Researcher: The target is an HPt domain-containing protein from Pirellulaceae: MIKSKQLIPRFAEAISRLGGDEGLLREMAAITSADLPEVINETDQALCAGKSDQAASGLHKLKGMLSTFETGGATIEIEEMLSFARHREVAKAKTKFDHHRSEIDELVAEIALIATESFCGSGFQPALPIRFRKP

The starting nanobody is: QVQLVQSGGGLVQAGGSLRLSCAASVRISRIFAMGWYRQAPGKQRELVADILLSRVPNYADSGKGRFTISRDNAKNTVYLQMNRLKPEDTAVYYCHAQLTFWGDDEAWGQGTQVTVSS

Computed backbone of the complex, before any changes:
């Protein structure tokens, strides 16, 4: 069970990088969460197809999107996947992507949770539903 | 392929006010940053004001205290209210959008002339 209060400590460093503006982080989470499923799907498809350039592009975008919220953990693993894809070792990148997929999915879910709670105390959109997006 | 359509502008006496409007072809709640730039004859385009999502306005020194940027998500429009206008504010004003913070996609409006007579 994940509560809004428990998610703020995880993203405290990201909030600090934004000058302490928690509301800005939550709004960035909303636009990121809208695009993340497509970026992940396109990246996975490129990895499965062995398309090194497309895989590298997708992994680079995914790293940029997620590292806004957290600079360690899953994002370090994505950087290694990107290195494999850039060196045309797409099979290694795919294996590492699959191995860390649950970590990536968990971070994505937590980003989505703070996005839906951005309306607490603001007076706007406090009742937005949380969508489950995993296939 | 975001399109930005500007309105407002024109000729005004020094000390007067104008409001510039910029309507987007997509929901502005999904646009990371929107703002206004201006370009006077013989000068480079410069930032006037921008706003990140719905929360963080930023103003250039030249307009600070006189200009106010706002986003109206319901009308899909960003506004620049310009008060106490000076002749040095004379320029073509451009609406600008940066679609995402992780990408390079941006859009510009067509430009609106603002002329402040002394």
């Amino acid at each position: 069970m994940i509560k809004s209060k428990q998610l703020i400590p995880r993203f405290a460093e990201a909030i600090s990088r934004l000058g302490g503006d928690e509301g800005l982080l939550r709004e960035m989470a909303a636009i990121t969460s809208a695009d993340l499923p497509e970026v992940i799907n396109e990246t996975d498809q490129a990895l499965c197809a062995g398309k090194s350039d497309q895989a590298a592009s997708g992994l680079h975008k995914l790293k940029g999107m997620l590292s806004t919220f957290e600079t360690g953990g899953a994002t370090i693993e994505i950087e290694e996947m990107l290195s494999f894809a850039r060196h045309r070792e797409v099979a290694k990148a795919k294996t590492k992507f699959d191995h860390h997929r649950s970590e990536i999915d968990e971070l994505v879910a937590e980003i989505a949770l703070i996005a839906t709670e951005s309306f607490c105390g603001s007076g706007f959109q406090p009742a937005l539903p949380i969508r489950f997006r995993k296939p | 392929q975001v399109q930005l359509v500007q309105s407002g502008g024109g000729l005004v006496q020094a000390g007067g006010s104008l409001r510039l409007s910029c309507a987007a072809s997509v929901r502005i709640s999904r646009i990371f940053a929107m703002g206004w730039y201006r370009q006077a004859p013989g000068k480079q385009r410069e930032l006037v004001a921008d706003i990140l999502l719905s929360r963080v306005p930023n103003y250039a020194d030249s307009g600070k205290g006189r200009f106010t940027i706002s986003r109206d998500n319901a009308k899909n429009t960003v506004y620049l209210q310009m008060n106490r206008l000076k002749p040095e504010d004379t320029a073509v004003y451009y609406c600008h959008a940066q679609l995402t913070f992780w990408g390079d996609d941006e859009a510009w409006g067509q430009g609106t002339q603002v002329t402040v007579s002394s």

Modeller: All the structures and binding outcomes here are computed predictions, not measurements.

Researcher: Numbering each chain sequentially, binder Leu53 in CDR2 rests against target Glu27 and Ile31. How does Leu53Ala affect recognition?

Modeller: Predicted recognition suffers, and the mutant has no reliable pose. Alanine is probably too short to cover that patch of helix. The starting design remains the current lead.

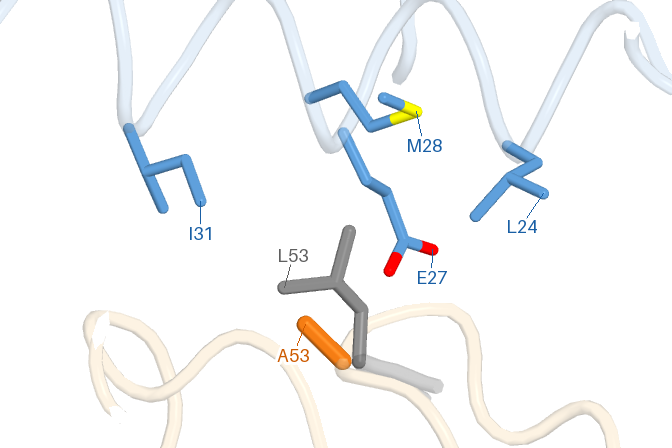
Leu53Ala is overlaid on the earlier pose, with the old side chain gray, the new one orange, and target residues including Glu27 and Ile31 blue. Dashes in these pictures mark polar contacts in a single prediction; a bond that most other predictions lack is treated as absent in the text.

Researcher: Binder Ser29 in CDR1 has no steady contact, while Arg55 in CDR2 forms salt bridges with target Asp21 and Glu27 and touches Gly23 and Leu24. Does Ser29Asp/Arg55Lys leave affinity intact?

Modeller: No, predicted affinity drops, and the binder's placement is uncertain. Lysine keeps the charge but may not span both carboxylates as arginine does. The added aspartate could also contribute.

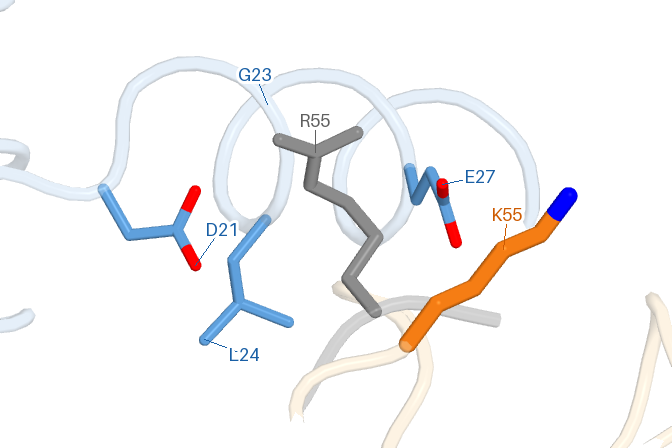
Arg55Lys is overlaid on the earlier pose beside target Asp21 and Glu27.

Researcher: Binder Phe32 in CDR1 lies against target Met28. If we make Phe32Tyr, do we lose affinity?

Modeller: No, computed affinity is about the same. The pose shifts, with Tyr32 still on target Met28 and binder Trp102 now reaching target Gly64. The hydroxyl seems to add little to the ring's contribution, and the current lead keeps phenylalanine.

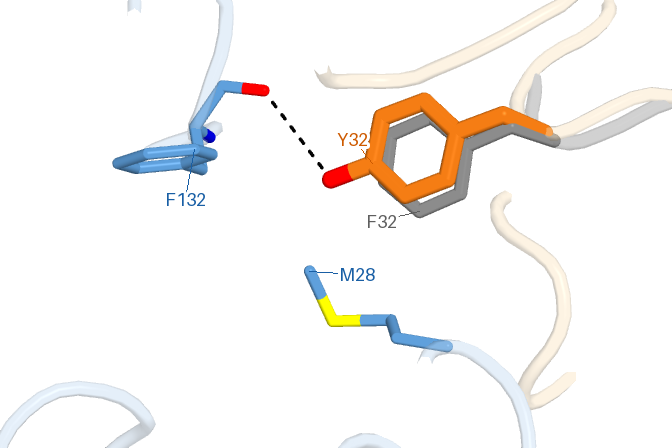
Phe32Tyr is shown in the new pose with target Met28 and Phe132.

Researcher: Neither binder Val56 in CDR2 nor Leu99 in CDR3 touches the target steadily. What does Val56Ile/Leu99Arg do to recognition?

Modeller: Modelled recognition improves, and this mutant becomes the current lead. Ile56 meets target Gln125, and Arg99 forms a salt bridge with target Asp35. The pose shifts, bringing binder Arg30 onto target Ala34, and binder Phe32 and Phe101 onto target Phe132. Longer reach and charge pairing may both help, but their shares cannot be separated.

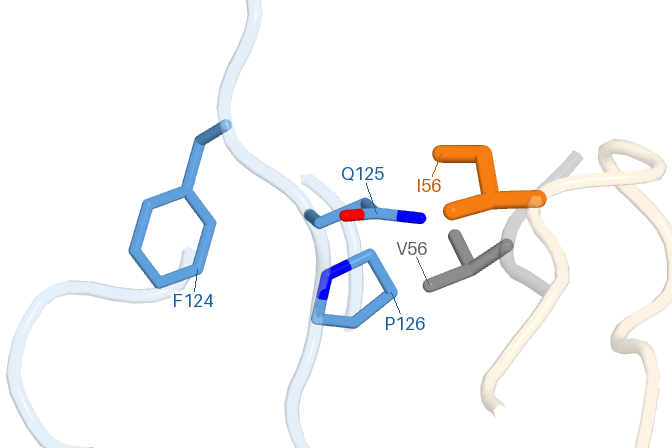
Val56Ile is shown in the new pose with target Phe124, Gln125 and Pro126.

Researcher: Binder Leu53 now makes a backbone hydrogen bond to target Glu27 and touches Ile31, while binder Asn58 in CDR2 grazes target Pro126 and Leu128. Is affinity preserved with Leu53Pro/Asn58Asp?

Modeller: No, predicted affinity drops sharply, with no dependable pose. Proline has no amide hydrogen and restricts the backbone, so it could disrupt that bond, though the new negative charge may also hurt.

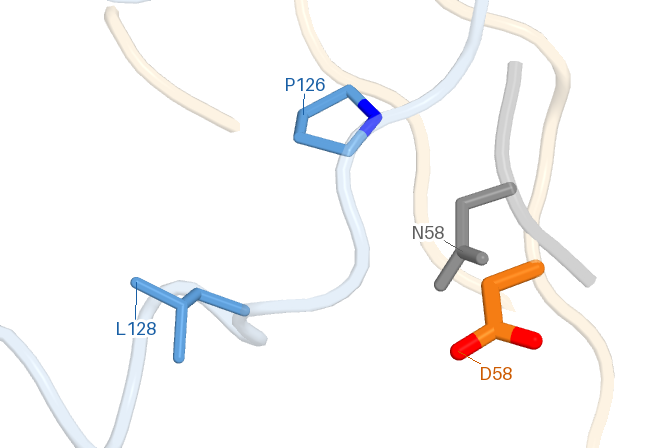
Asn58Asp appears beside target Pro126 and Leu128.

Researcher: Binder Ser54 in CDR2 hydrogen-bonds to target Glu27 through both backbone and side chain, and binder Gly103 in CDR3 has no stable contact. Does Ser54Phe/Gly103Ser cost affinity?

Modeller: Yes, computed affinity falls steeply, and no convincing complex emerges. Phenylalanine removes the hydroxyl and may crowd the target helix, while losing glycine could constrain CDR3.

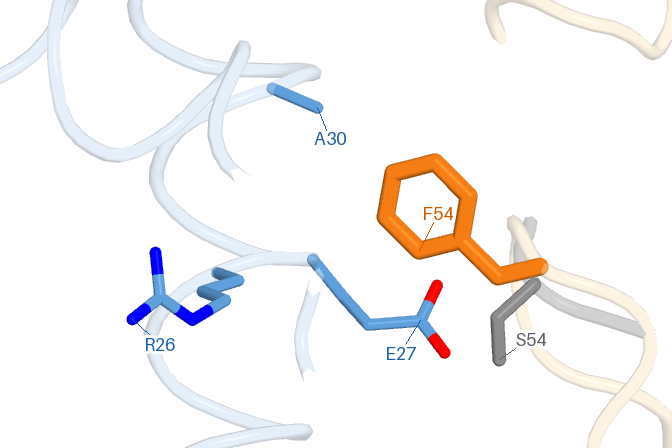
Ser54Phe is overlaid on the earlier pose near target Arg26, Glu27 and Ala30.

Researcher: In the binder's CDR3, Arg99 pairs with target Asp35, and Phe101 sits among target Met28, Ile31, Thr68 and Phe132. How does recognition respond to Arg99Leu/Phe101Pro?

Modeller: It is predicted to suffer badly, leaving the binding mode unresolved. Giving up both a salt bridge and an aromatic ring in a largely hydrophobic patch is the likely cause, though neither loss is isolated.

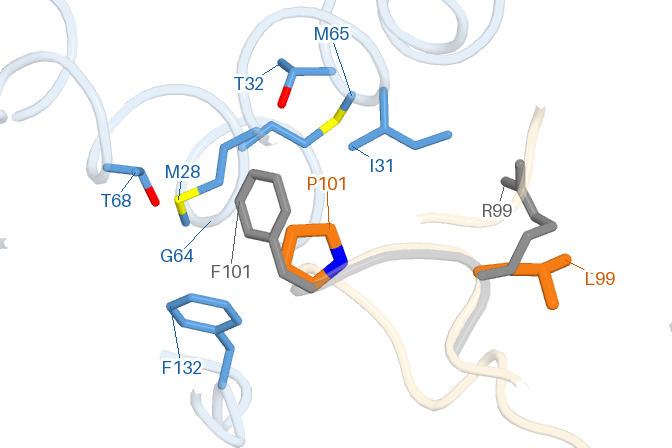
Arg99Leu/Phe101Pro is overlaid on the earlier pose with target Met28, Ile31, Thr68 and Phe132.

Researcher: Binder Ser54 still has its hydrogen bonds to target Glu27 in the current lead. Does Ser54Tyr alone leave affinity intact?

Modeller: No, expected affinity drops heavily, and the binder cannot be placed reliably. Both aromatic replacements now accompany large losses, suggesting that this pose has little room here. Tyrosine's hydroxyl probably sits too far out to substitute for serine's.

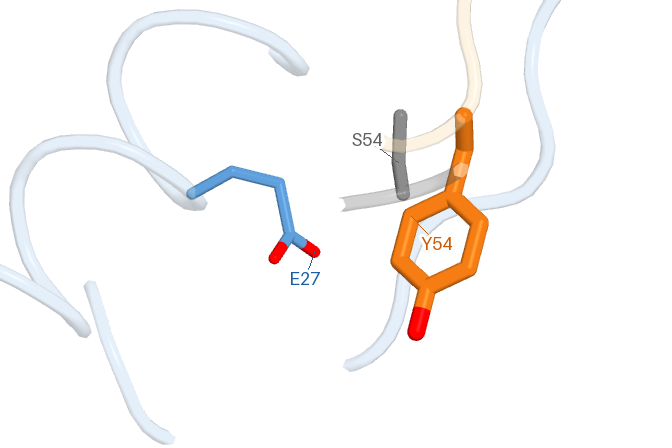
Ser54Tyr appears with target Glu27.

Researcher: Binder Phe32 now contacts target Glu27, Met28, Ile31 and Phe132. Do we lose affinity with Phe32Leu?

Modeller: Yes, predicted affinity falls, without a trustworthy pose. Since tyrosine is tolerated in the starting design, this site probably prefers a broad aromatic face to a smaller, branched side chain.

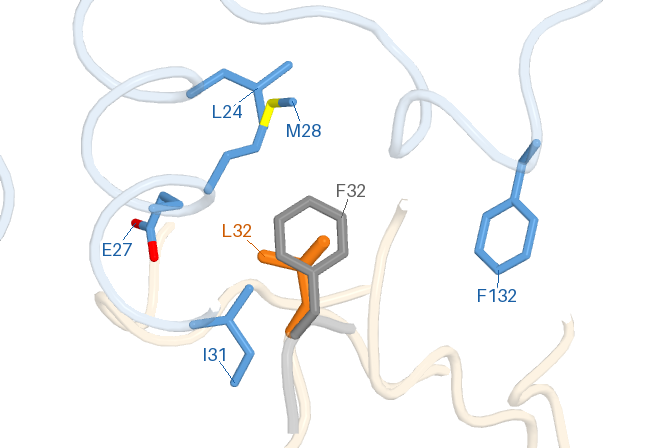
Phe32Leu is shown among target Glu27, Met28, Ile31 and Phe132.

Researcher: Binder Ile56 leans on target Gln125. Could you explain the effect of Ile56Tyr on recognition?

Modeller: Modelled recognition improves greatly, making this the current lead. Tyr56 hydrogen-bonds to target Asp21, nestles against Leu24, Gln125, Pro126 and Leu128, and makes a backbone hydrogen bond to Arg133. A large ring with a polar tip seems well suited to bridging these parts of the target.

As the pose shifts, binder Asp104 gains a salt bridge with target Lys61. Binder Arg30 loses its contact with target Ala34 and its salt bridge with Asp35, and binder Ser54 loses its backbone bond to target Glu27.

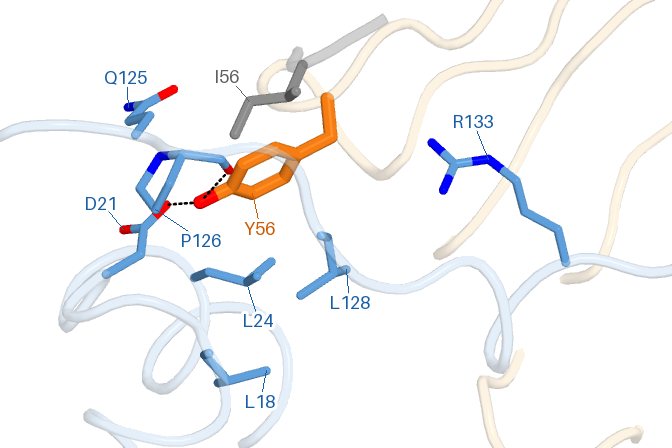
Ile56Tyr is shown in the new pose with target Asp21, Leu24, Gln125, Pro126, Leu128 and Arg133.

Researcher: Binder Leu52 in CDR2 touches target Leu128 and Arg133. Is affinity unchanged by Leu52Ile?

Modeller: No, predicted affinity actually increases, and the mutation joins the current lead. Ile52 touches the same residues, so the contacts do not explain the gain. Branching nearer the backbone might improve the fit.

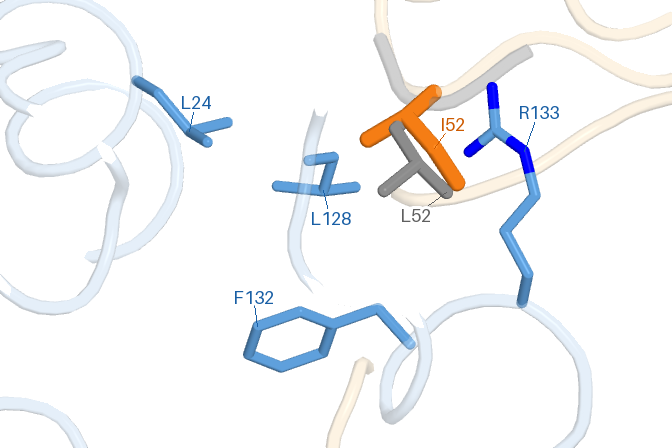
Leu52Ile appears with target Leu24, Leu128, Phe132 and Arg133.

Researcher: Binder Ile52 lies against target Leu128 and Arg133, and binder Pro57 in CDR2 just brushes that arginine. If we make Ile52Thr/Pro57Asn, do we lose affinity?

Modeller: Yes, computed affinity falls. Thr52 keeps only target Leu128, and Asn57 grazes target Gln125. Target Arg133 also loses its salt bridge with binder Asp50, its backbone bond with Tyr56 and its contact with Asn58. Binder Ser54 and Arg55 gain contacts with target Glu27, apparently without compensating. Either the smaller, more polar threonine or the loss of proline's rigidity could loosen the loop.

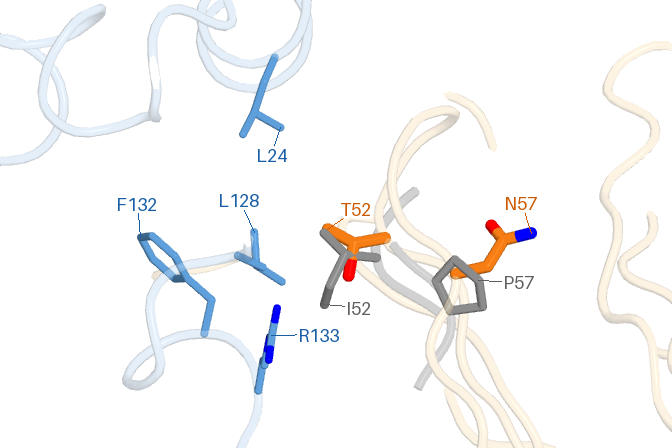
Ile52Thr/Pro57Asn is shown near target Leu128 and Arg133.

Researcher: Binder Arg30 in CDR1 only skims target Ala30 and Ile31. What happens to recognition with Arg30Tyr?

Modeller: Predicted recognition suffers greatly. Tyr30 settles against target Ala30, which does not account for such a loss. Arginine's charge might matter at longer range, perhaps through target Asp35.

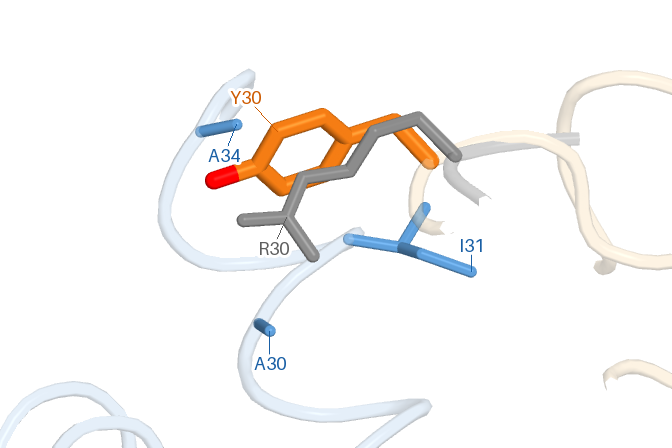
Arg30Tyr appears beside target Ala30, Ile31 and Ala34.

Researcher: Binder Asn58 now rests on target Arg133. Does Asn58Asp alone leave affinity intact?

Modeller: No, modelled affinity drops sharply. Although an acid might seem a natural partner for arginine, Asp58 makes no steady contact. Binder Ile52 loses target Leu128, and binder Tyr56 loses target Pro126 and its backbone bond to Arg133. Binder Asp50 already pairs with that arginine, so another negative charge may unsettle the arrangement.

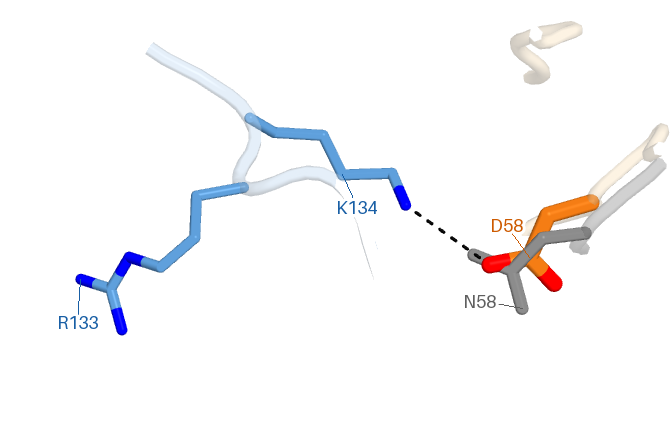
Asn58Asp is shown with target Arg133 and Lys134.

Researcher: Binder Leu53 touches target Glu27, and binder Asp104 in CDR3 pairs with target Lys61. Does Leu53Phe/Asp104Ser cost affinity?

Modeller: Yes, predicted affinity falls. Phe53 spreads across target Leu24, Glu27, Met28 and Ile31, and binder Arg30 and Phe101 also pick up target Ile31, but Ser104 has no steady partner. The lost salt bridge may outweigh the extra packing, or the ring may fit poorly despite touching more.

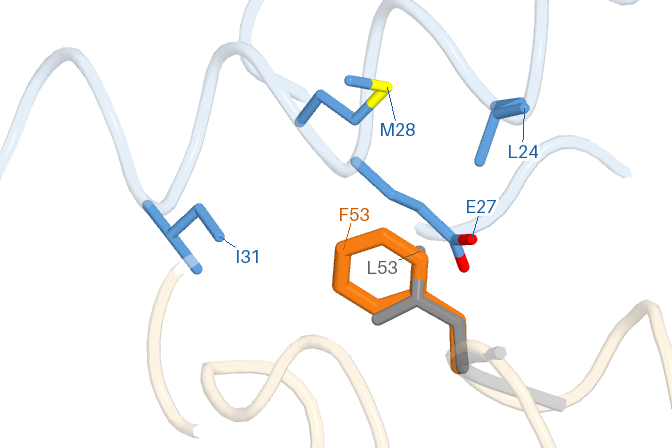
Leu53Phe appears among target Leu24, Glu27, Met28 and Ile31.

Researcher: Binder Trp102 in CDR3 lies against target Ile31, Thr32, Asp35, Lys61 and Met65. How does Trp102Met affect recognition?

Modeller: Computed recognition suffers severely, with no well-defined pose. A slim, flexible methionine probably cannot fill the space that the indole occupies between the target's helices.

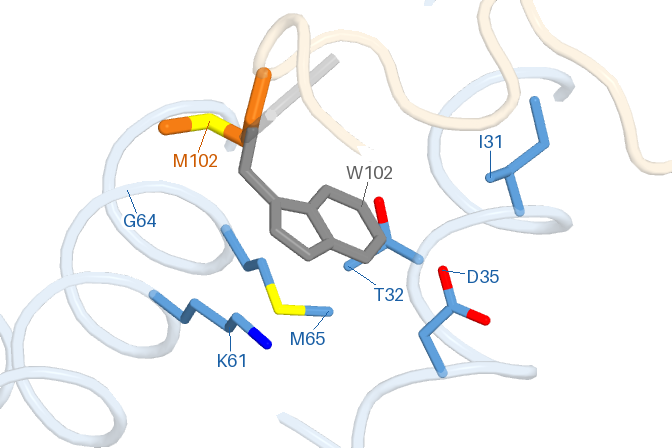
Trp102Met is shown with target Ile31, Thr32, Asp35, Lys61 and Met65.

Researcher: Which design comes out best overall?

Modeller: The one carrying Leu52Ile/Val56Tyr/Leu99Arg, which has a confidently modelled interface and is predicted to bind far better than the start: QVQLVQSGGGLVQAGGSLRLSCAASVRISRIFAMGWYRQAPGKQRELVADIILSRYPNYADSGKGRFTISRDNAKNTVYLQMNRLKPEDTAVYYCHAQRTFWGDDEAWGQGTQVTVSS

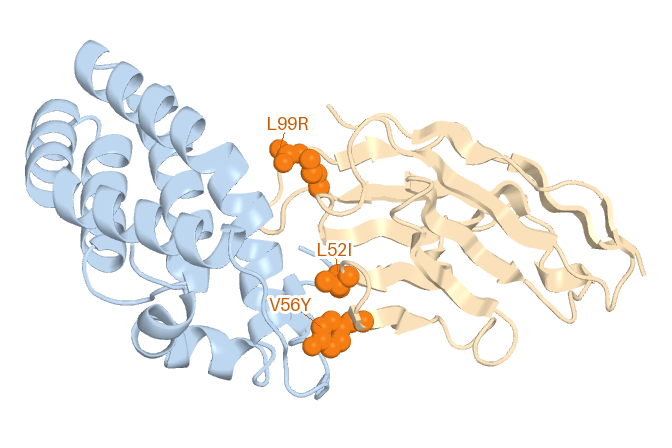
The final complex has the target in pale blue and the binder in pale orange, with the side chains changed by Leu52Ile/Val56Tyr/Leu99Arg as orange spheres.

Researcher: What does this target want from a binder?

Modeller: The predictions favor aromatic side chains against its helices: binder Phe32 and Phe101 on target Met28 and Phe132, and binder Trp102 between target Ile31 and Met65. Around them they favor complementary charges, pairing binder Arg55 with target Asp21 and Glu27, and likewise Arg99 with Asp35, Asp104 with Lys61, and Asp50 with Arg133. In the binder's CDR2, they favor tyrosine at 56 for packing and hydrogen bonding, isoleucine at 52, leucine at 53 and neutral asparagine at 58.

They argue against removing the rings at binder positions 32 or 102, shortening Leu53, placing an aromatic at 54 or tyrosine at 30, and adding an acid at 58. Mutants that introduce proline or replace the salt-bridging residues also fare worse, though that evidence comes only from paired mutations.